The starting design is a 125-residue nanobody modelled with all three CDR loops against a largely helical face of a DinB-like domain-containing protein from Sediminicola luteus. All structures and binding effects described here come from computation, not measurement.

Target: MNFVENEAMDQLQLLQDLEKRTRFALERAKYYASLSEERLTTRPTEGQWNVLECVAHLNQYCGFYHPQLDKQLRNASGGNGTFTSGWLGNYMVKAVSPGADKKKMKTFKKTAPIGQDLDVSVIEVFIQHQNDFLDLLALAHDHNLQPKKIKTMMPLVKLRLGDALRVQAYHNHRHIEQADQVLANLGT

Starting nanobody: QVQLVESGGGSVQAGGSLRLSCAASGNTFIINAMGWFRQGPGKEREGVASIYLYADSTYYTDSVKGRFTISQDNAKNTIYLQMNSLKPEDTAMYFCAGAVNLLRGGLSASSYNYWGRGTQVTVSS

Modelled complex:
């Protein structure tokens, strides 16, 4: 399906999809919390992230977007059941989606915790963030998601509320799939 | 683990200024917000100011608005509290705090996970 920037979406169906992706990430994180530190911190190959680094990367995005989303959703007007995405929002969703070009994972060093000594508390923090994100998605059901009020990490670039929710859910899903691939590559 | 170390406290006459600093070390990338709290003699700990580290949004309790400014230096993992026009009622132990999951309203102590040991600020009449 070609990229469609201006097509209106059913807001209930959109949010249900994002909730499904978020619950997937939450369930995988609970599984990761049961694993040994060795499995969480071992890299399958040099230069690739381990499981904790994937999750720590996601925590920084959650910490950036969630407070903004909470503020803007609480201030938004009531919705009409539809959301029209922006062209930039669609582009960013595609760029962060599962299966997107891996080169982007190496270019965002400002928030990358790679090479740091991480521990299981990273996973516990992520679980809290996913529960908070489910609450944000629940709040979004009755609100207008069109306001372009969410700052991105690129200066002067903002997203519509609905596009920021989409970017977060897809980005979480992408790096959880990456973490799962890391575990698969460690062998058994 | 995140460690927080405050500095810059001291004694000053009413109307004066002080600048507090709080340096964070350890796993600092797991916190999304930092704040300043204070506890005066016989009083409960209260939120003074907070900042969301990535979004750079700030919040203040009403009694300090226009007099206090919270800021950050991301390169140094440090926040500051510039305190101007100090009053005797600003006398308190000031604590730096860090939150892993601050979603809204950064002035509630229960939302913060990591705490410094505090620095004393005394404002004499």
């Amino acid at each position: 399906m070609n990229f469609v920037e201006n097509e209106a979406m059913d807001q209930l169906q959109l949010l249900q999809d994002l909730e499904k992706r978020t619950r997937f990430a939450l369930e995988r994180a609970k599984y990761y919390a049961s694993l040994s530190e060795e499995r969480l911190t071992t890299r399958p190959t040099e230069g690739q992230w381990n499981v904790l680094e994937c999750v720590a990367h996601l925590n920084q995005y959650c910490g950036f977007y969630h407070p903004q989303l909470d503020k803007q959703l609480r201030n938004a007007s009531g919705g009409n059941g539809t959301f029209t995405s922006g062209w930039l929002g669609n582009y960013m969703v595609k760029a962060v989606s599962p299966g997107a070009d891996k080169k982007k994972m190496k270019t965002f060093k400002k928030t990358a915790p790679i090479g740091q000594d991480l521990d299981v508390s990273v996973i516990e923090v992520f679980i809290q963030h996913q529960n908070d994100f489910l609450d944000l998605l629940a709040l979004a059901h009755d609100h207008n998601l069109q306001p372009k009020k969410i700052k991105t990490m690129m200066p002067l670039v903002k997203l519509r509320l609905g596009d920021a929710l989409r970017v977060q859910a897809y980005h979480n899903h992408r790096h959880i799939e990456q973490a799962d691939q890391v575990l698969a590559n460690l062998g058994t | 683990q995140v460690q927080l170390v405050e500095s810059g406290g001291g004694s000053v006459q009413a109307g004066g200024s002080l600048r507090l600093s709080c340096a964070a070390s350890g796993n600092t990338f797991i916190i999304n917000a930092m704040g300043w709290f204070r506890q005066g003699p016989g009083k409960e700990r209260e939120g003074v100011a907070s900042i969301y580290l990535y979004a750079d949004s700030t919040y203040y309790t009403d009694s300090v608005k226009g007099r206090f400014t919270i800021s950050q230096d991301n390169a140094k993992n440090t926040i500051y509290l510039q305190m101007n026009s100090l009053k005797p009622e600003d006398t308190a132990m000031y604590f730096c705090a860090g939150a892993v999951n601050l979603l809204r309203g950064g002035l509630s102590a229960s939302s913060y996970n990591y705490w410094g040991r505090g620095t004393q600020v005394t404002v004499s009449s």

Numbering is sequential along each chain rather than by an antibody scheme. The binder's CDR1 reaches target Gln60, Gly63 and the loop around Gln116, while CDR2 lies along the helical stretch from Gln60 to Gln68. CDR3 spans His66, Asp70 and Arg74 on one side and Val125, His129 and Asp132 on the other. Each design is made from and compared with the template, meaning the best design so far, initially the starting nanobody.

## Design 1: Leu102 and Arg104

The interface after L102W/R104Y is predicted to be much less stable. In the template's CDR3, Leu102 only grazes target Pro67, while Arg104 forms a salt bridge with Asp70. Tyrosine cannot supply that charge and tryptophan adds bulk, but no reliable pose emerges and the two effects cannot be separated.

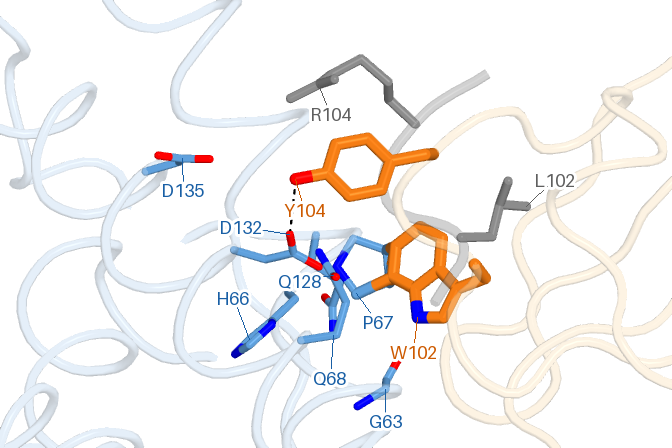
L102W/R104Y near target His66, Pro67 and Asp132, with old side chains gray, new ones orange and target residues blue. The close-ups each come from a single predicted structure, whose polar contacts are dashed; the text follows the consensus of the predictions, so the two can differ.

## Design 2: Tyr52 and Arg104

Y52F/R104M makes the binder bind worse in the prediction. The pair removes the hydroxyl from Tyr52, which rests on target Pro67 from CDR2, and the charge facing Asp70. The binder's placement becomes uncertain, and either substitution could be responsible.

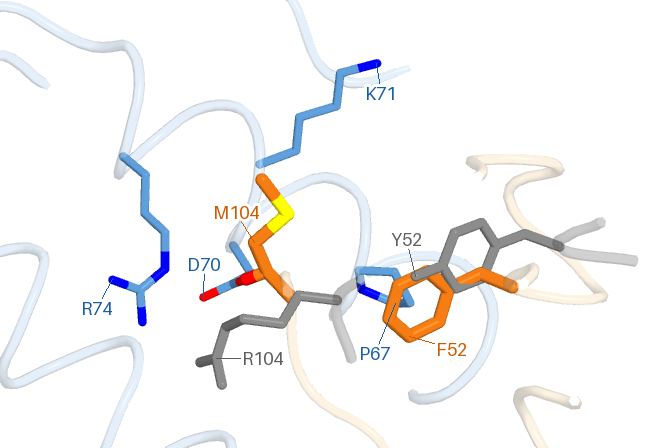
Y52F/R104M with target Pro67, Asp70 and Arg74.

## Design 3: Asn27

The N27R change is expected to hurt binding. Asn27 in CDR1 brushes target Asp117 and Asp119, so a positive charge might seem suitable. However, the variant has no dependable pose, and these light contacts do not explain the loss.

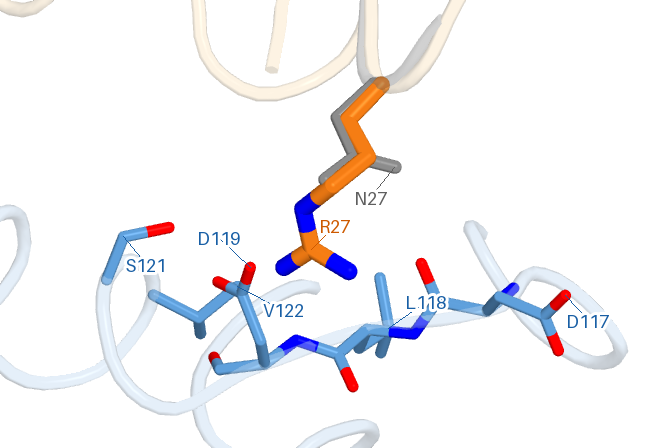
N27R laid onto the template's pose, near target Asp117 and Asp119.

## Design 4: Asn32

Introducing N32P decreases the predicted affinity. Asn32 in CDR1 lies against target Gly63, where the lack of a side chain exposes the helix backbone. Proline cannot donate hydrogen bonds and may distort the loop, although the model is too uncertain to show this.

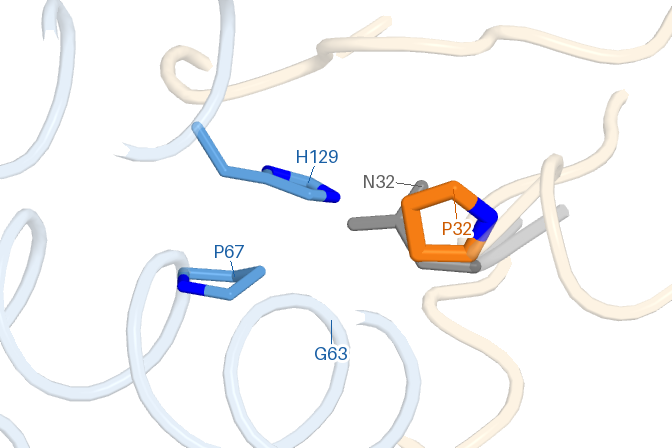
N32P with target Gly63, Pro67 and His129.

## Design 5: Tyr54 and Asn101

With Y54F/N101V, the modelled interface is less stable. Tyr54 in CDR2 sits against target Gln60 and Phe64, and Asn101 in CDR3 hydrogen-bonds to His129 and Asp132. Valine's side chain cannot make such bonds, a plausible cause, but the substitutions come together and yield no trustworthy pose.

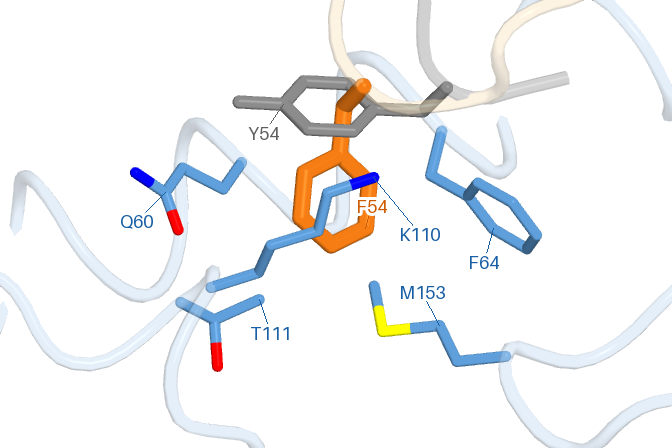
Y54F with target Gln60, Phe64 and Met153.

## Design 6: Ala55

A55W is predicted to make the nanobody a poorer binder. Ala55 in CDR2 touches target Gln68 with only a methyl group. An indole ring may not fit so close to the helix, though without a settled pose crowding remains an inference.

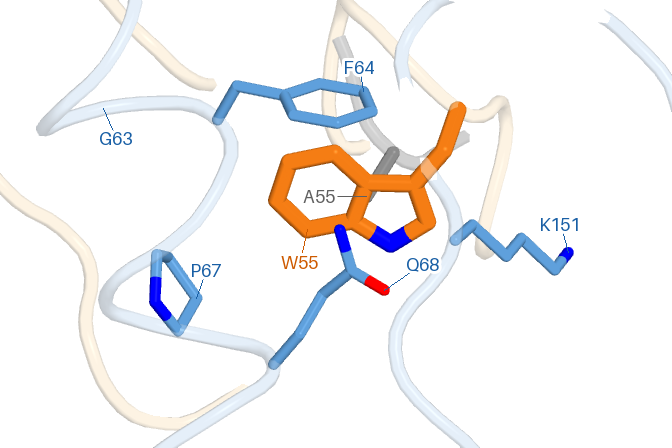
A55W with target Phe64, Gln68 and Lys151.

## Design 7: Asn101

The N101F change hurts computed binding severely. It replaces the small amide bonded to target His129 and Asp132 with a large nonpolar ring, and the binder is no longer placed reliably. This polar site probably suits neither the bulk nor the loss of hydrogen bonding.

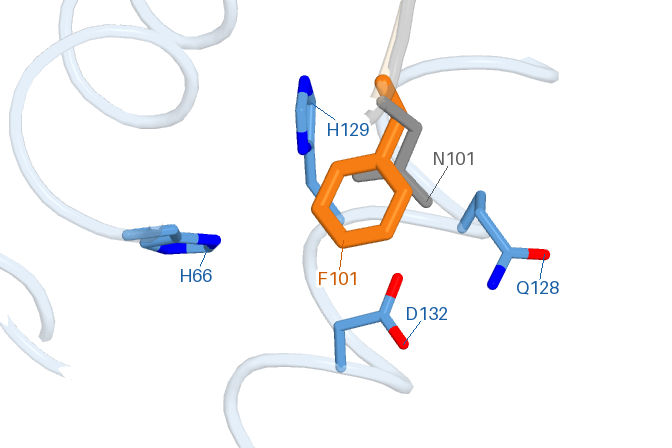
N101F with target Gln128, His129 and Asp132.

## Design 8: Asn101

Introducing N101Y lowers the expected affinity, though less than phenylalanine does. The pose is again unresolved. A hydroxyl restores some polarity, but it probably lies too far out to reproduce asparagine's bonds to target His129 and Asp132.

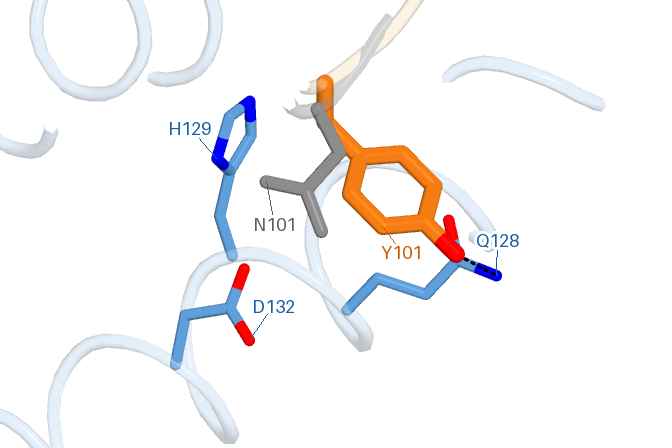
N101Y with target Gln128, His129 and Asp132.

## Design 9: Arg104

The interface after R104S is predicted to be less stable, and its geometry is uncertain. Serine has neither the reach nor the charge to pair with target Asp70. Since this substitution stands alone, it suggests that arginine's salt bridge and packing outweigh any repulsion from target Arg74 nearby.

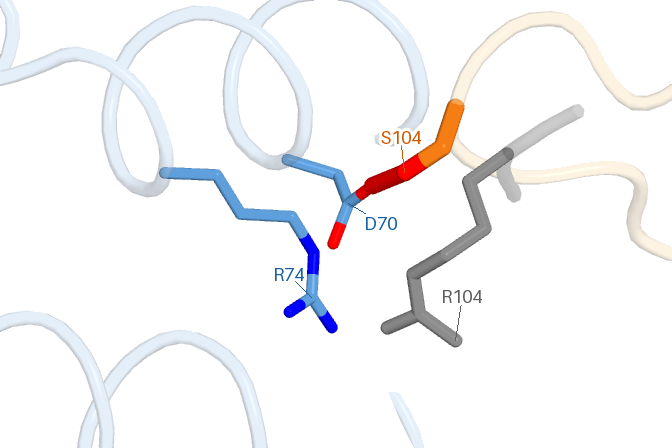
R104S with target Asp70 and Arg74.

## Design 10: Leu103

L103G makes the binder bind far worse in the model, with no credible pose. Leu103 in CDR3 lies across target His66 and Asp70. Glycine removes that packing and may also loosen the loop that presents Asn101 and Arg104.

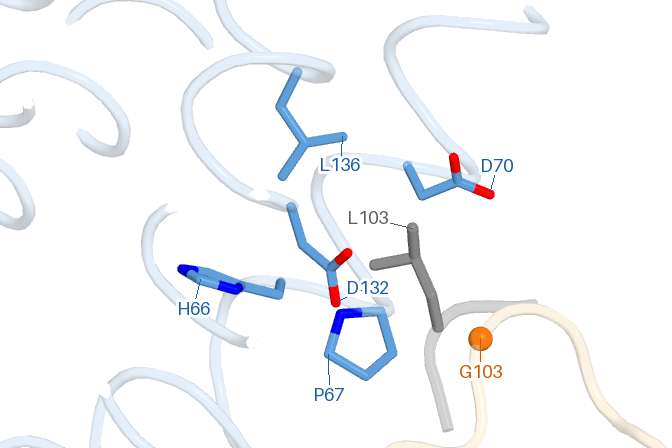
L103G with target His66, Pro67 and Asp70.

## Design 11: Phe29

The F29S change is roughly neutral for predicted binding. Phe29 in CDR1 rests on target Gln60, Gln116 and Leu118, whereas serine hydrogen-bonds to Gln116. Binder Asn27 gains a hydrogen bond to Ser121, Ile30 meets Val125, and Leu103 meets Pro67, which may together offset the missing ring. The template keeps Phe29.

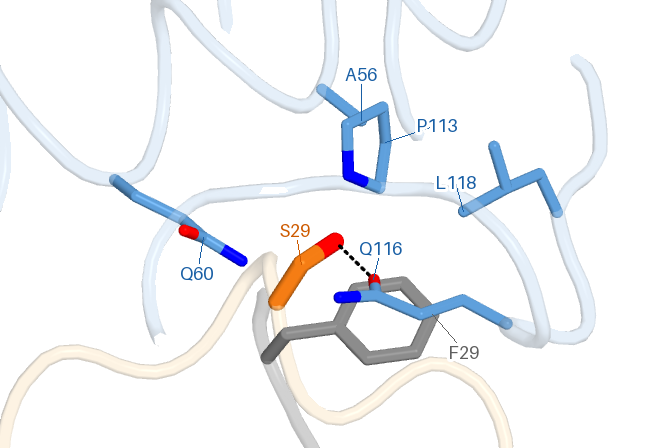
F29S with target Gln60, Gln116 and Leu118.

## Design 12: Tyr54

Introducing Y54D sharply decreases the computed affinity and leaves the binding mode undefined. Tyrosine's ring covers target Gln60 and Phe64. A short carboxylate probably covers them poorly and is costly to bury beside a phenylalanine.

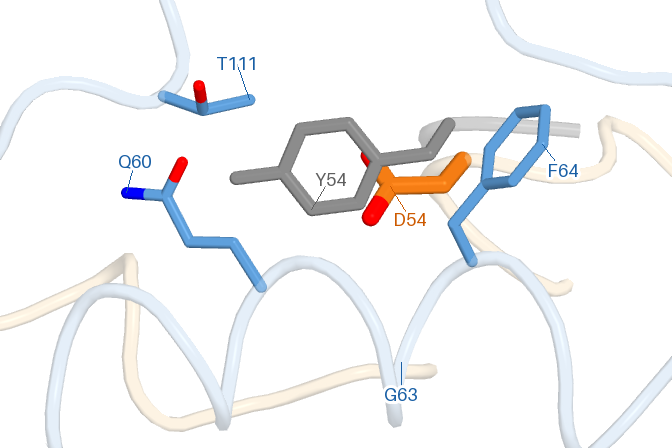
Y54D with target Gln60, Gly63 and Phe64.

## Design 13: Tyr54

The interface after Y54M is predicted to be much more stable. Methionine keeps the contacts with target Gln60 and Phe64 and also reaches Met153, suggesting that a flexible nonpolar chain fits this patch better than a rigid ring.

In CDR1, Asn27 gains a hydrogen bond to the backbone of target Asp117, while Phe29 bonds through its own backbone to Gln60 and touches Ala112. The design improves despite losing Ala55's contact with Gln68 and Asn101's hydrogen bond to His129. It becomes the template.

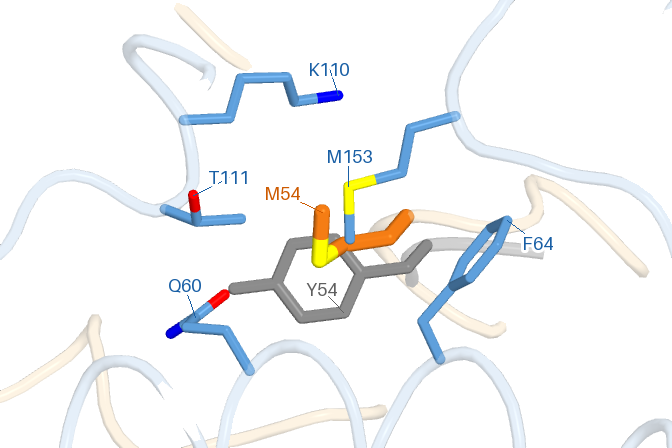
Y54M with target Gln60, Phe64 and Met153.

## Design 14: Asn101

N101G weakens modelled binding. Asn101 rests on target His129 and hydrogen-bonds to Asp132, whereas glycine only skims Gln128 and Asp132. The binder shifts, bringing Phe29 onto target Val122, Ile30 onto Val125 and Met54 onto Gly63. It loses the Asn27 bond to Asp117, along with Phe29's contact with Ala56 and bond to Gln60. Asn101 thus appears to help position the whole binder.

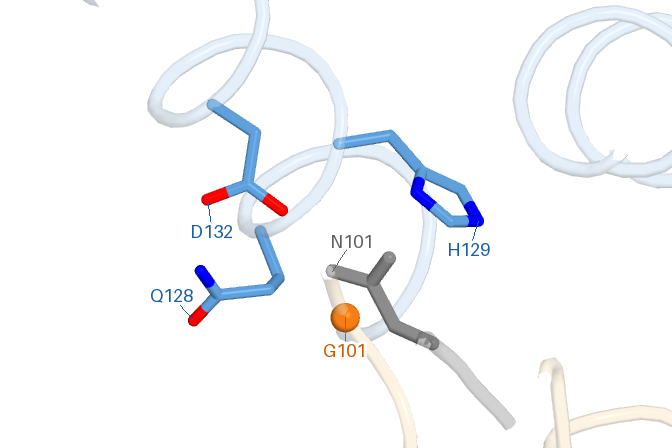
N101G with target Gln128, His129 and Asp132.

## Design 15: Leu107 and Ser108

The L107V/S108D change is predicted to help binding. Neither CDR3 position touches the target consistently before or after, so contacts do not explain the gain. An effect on loop shape or overall charge is possible, but neither substitution can be credited alone. Both enter the template.

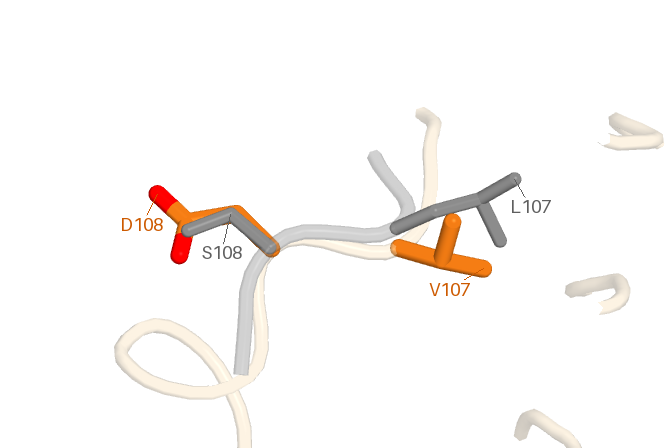
L107V/S108D, with no target residue close enough to be drawn.

## Design 16: Ala55 and Asn101

Introducing A55T/N101G reduces the predicted affinity. In this template, Ala55 touches target Phe64 and its backbone hydrogen-bonds to Lys151; threonine keeps only the Phe64 contact. Gly101 loses the Asp132 bond and scarcely meets His129, while binder Arg104 stops packing against Asp70. N101G was already unfavorable alone, so threonine's share is unclear.

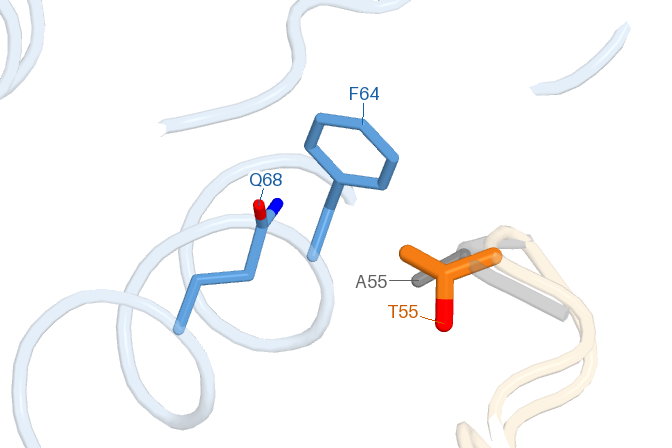
A55T with target Phe64 and Gln68.

## Design 17: Tyr52

After Y52H, the computed interface is less stable. Histidine still rests on target Pro67, and binder Asn27 and Arg104 gain packing against Asp117 and Arg74 respectively. The contacts give no clear reason for the decline, though a smaller, more polar ring may cover proline less well.

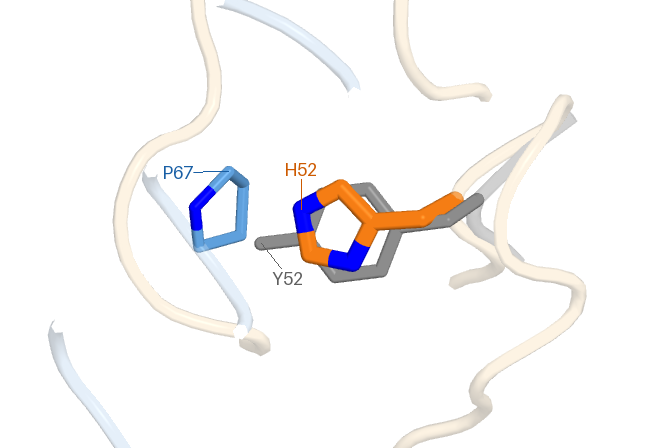
Y52H with target Pro67.

## Design 18: Ser57

S57D is expected to make the nanobody bind better. Ser57 in CDR2 has no lasting target contact, whereas aspartate forms a salt bridge with Lys151 on a target strand. Binder Leu103 also gains contact with Asp132. The new charge pair probably accounts for the improvement, and the substitution is kept.

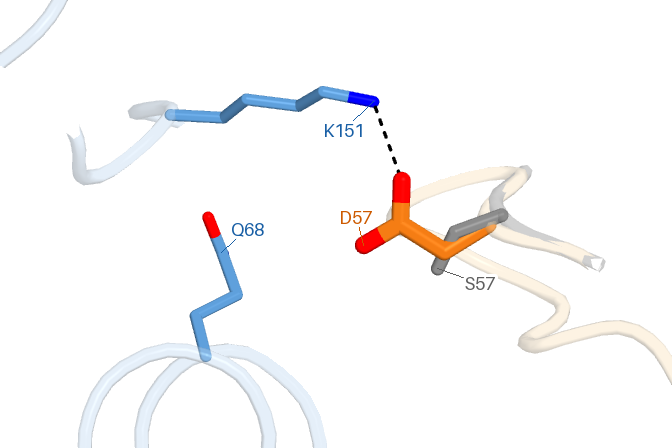
S57D with target Gln68 and Lys151.

## The resulting design

The best design overall carries Y54M/S57D/L107V/S108D. It is predicted to bind far better than the starting nanobody, and its interface is modelled with confidence.

Final nanobody: QVQLVESGGGSVQAGGSLRLSCAASGNTFIINAMGWFRQGPGKEREGVASIYLMADDTYYTDSVKGRFTISQDNAKNTIYLQMNSLKPEDTAMYFCAGAVNLLRGGVDASSYNYWGRGTQVTVSS

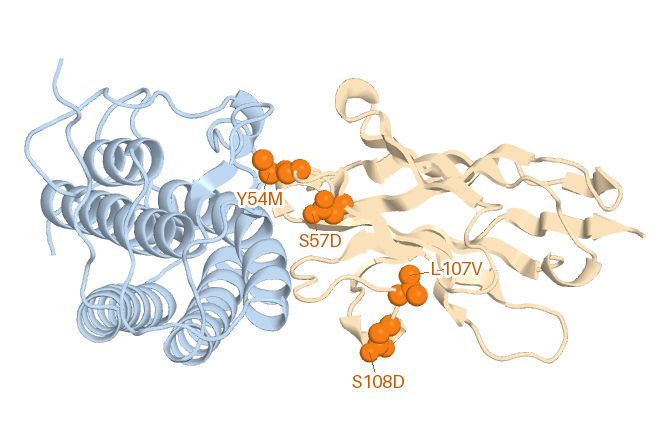
The whole final complex, with the target pale blue, the binder pale orange and side chains that differ from the start as orange spheres.

In CDR2, the predictions favor a flexible nonpolar side chain at binder position 54, where methionine meets target Phe64 and Met153, and an acid at 57 facing Lys151. They also favor keeping tyrosine at 52 over Pro67 and a small residue at 55.

In CDR3, they favor the compact amide of Asn101 beside target Gln128, His129 and Asp132, leucine at 103 across His66 and Asp70, and arginine at 104 paired with Asp70. Val100 rests on target Val125 but is untested, and Val107 and Asp108 are supported only as a pair. In CDR1, Asn27 and Asn32 hydrogen-bond to the target backbone at Asp117 and Gly63, while Phe29 packs broadly but tolerated serine in the starting design.

The substitutions to avoid, on these predictions, are aspartate at 54, an aromatic ring or glycine at 101, glycine at 103, and loss of the charge at 104. Arginine at 27, proline at 32, histidine at 52 and tryptophan at 55 are also disfavored.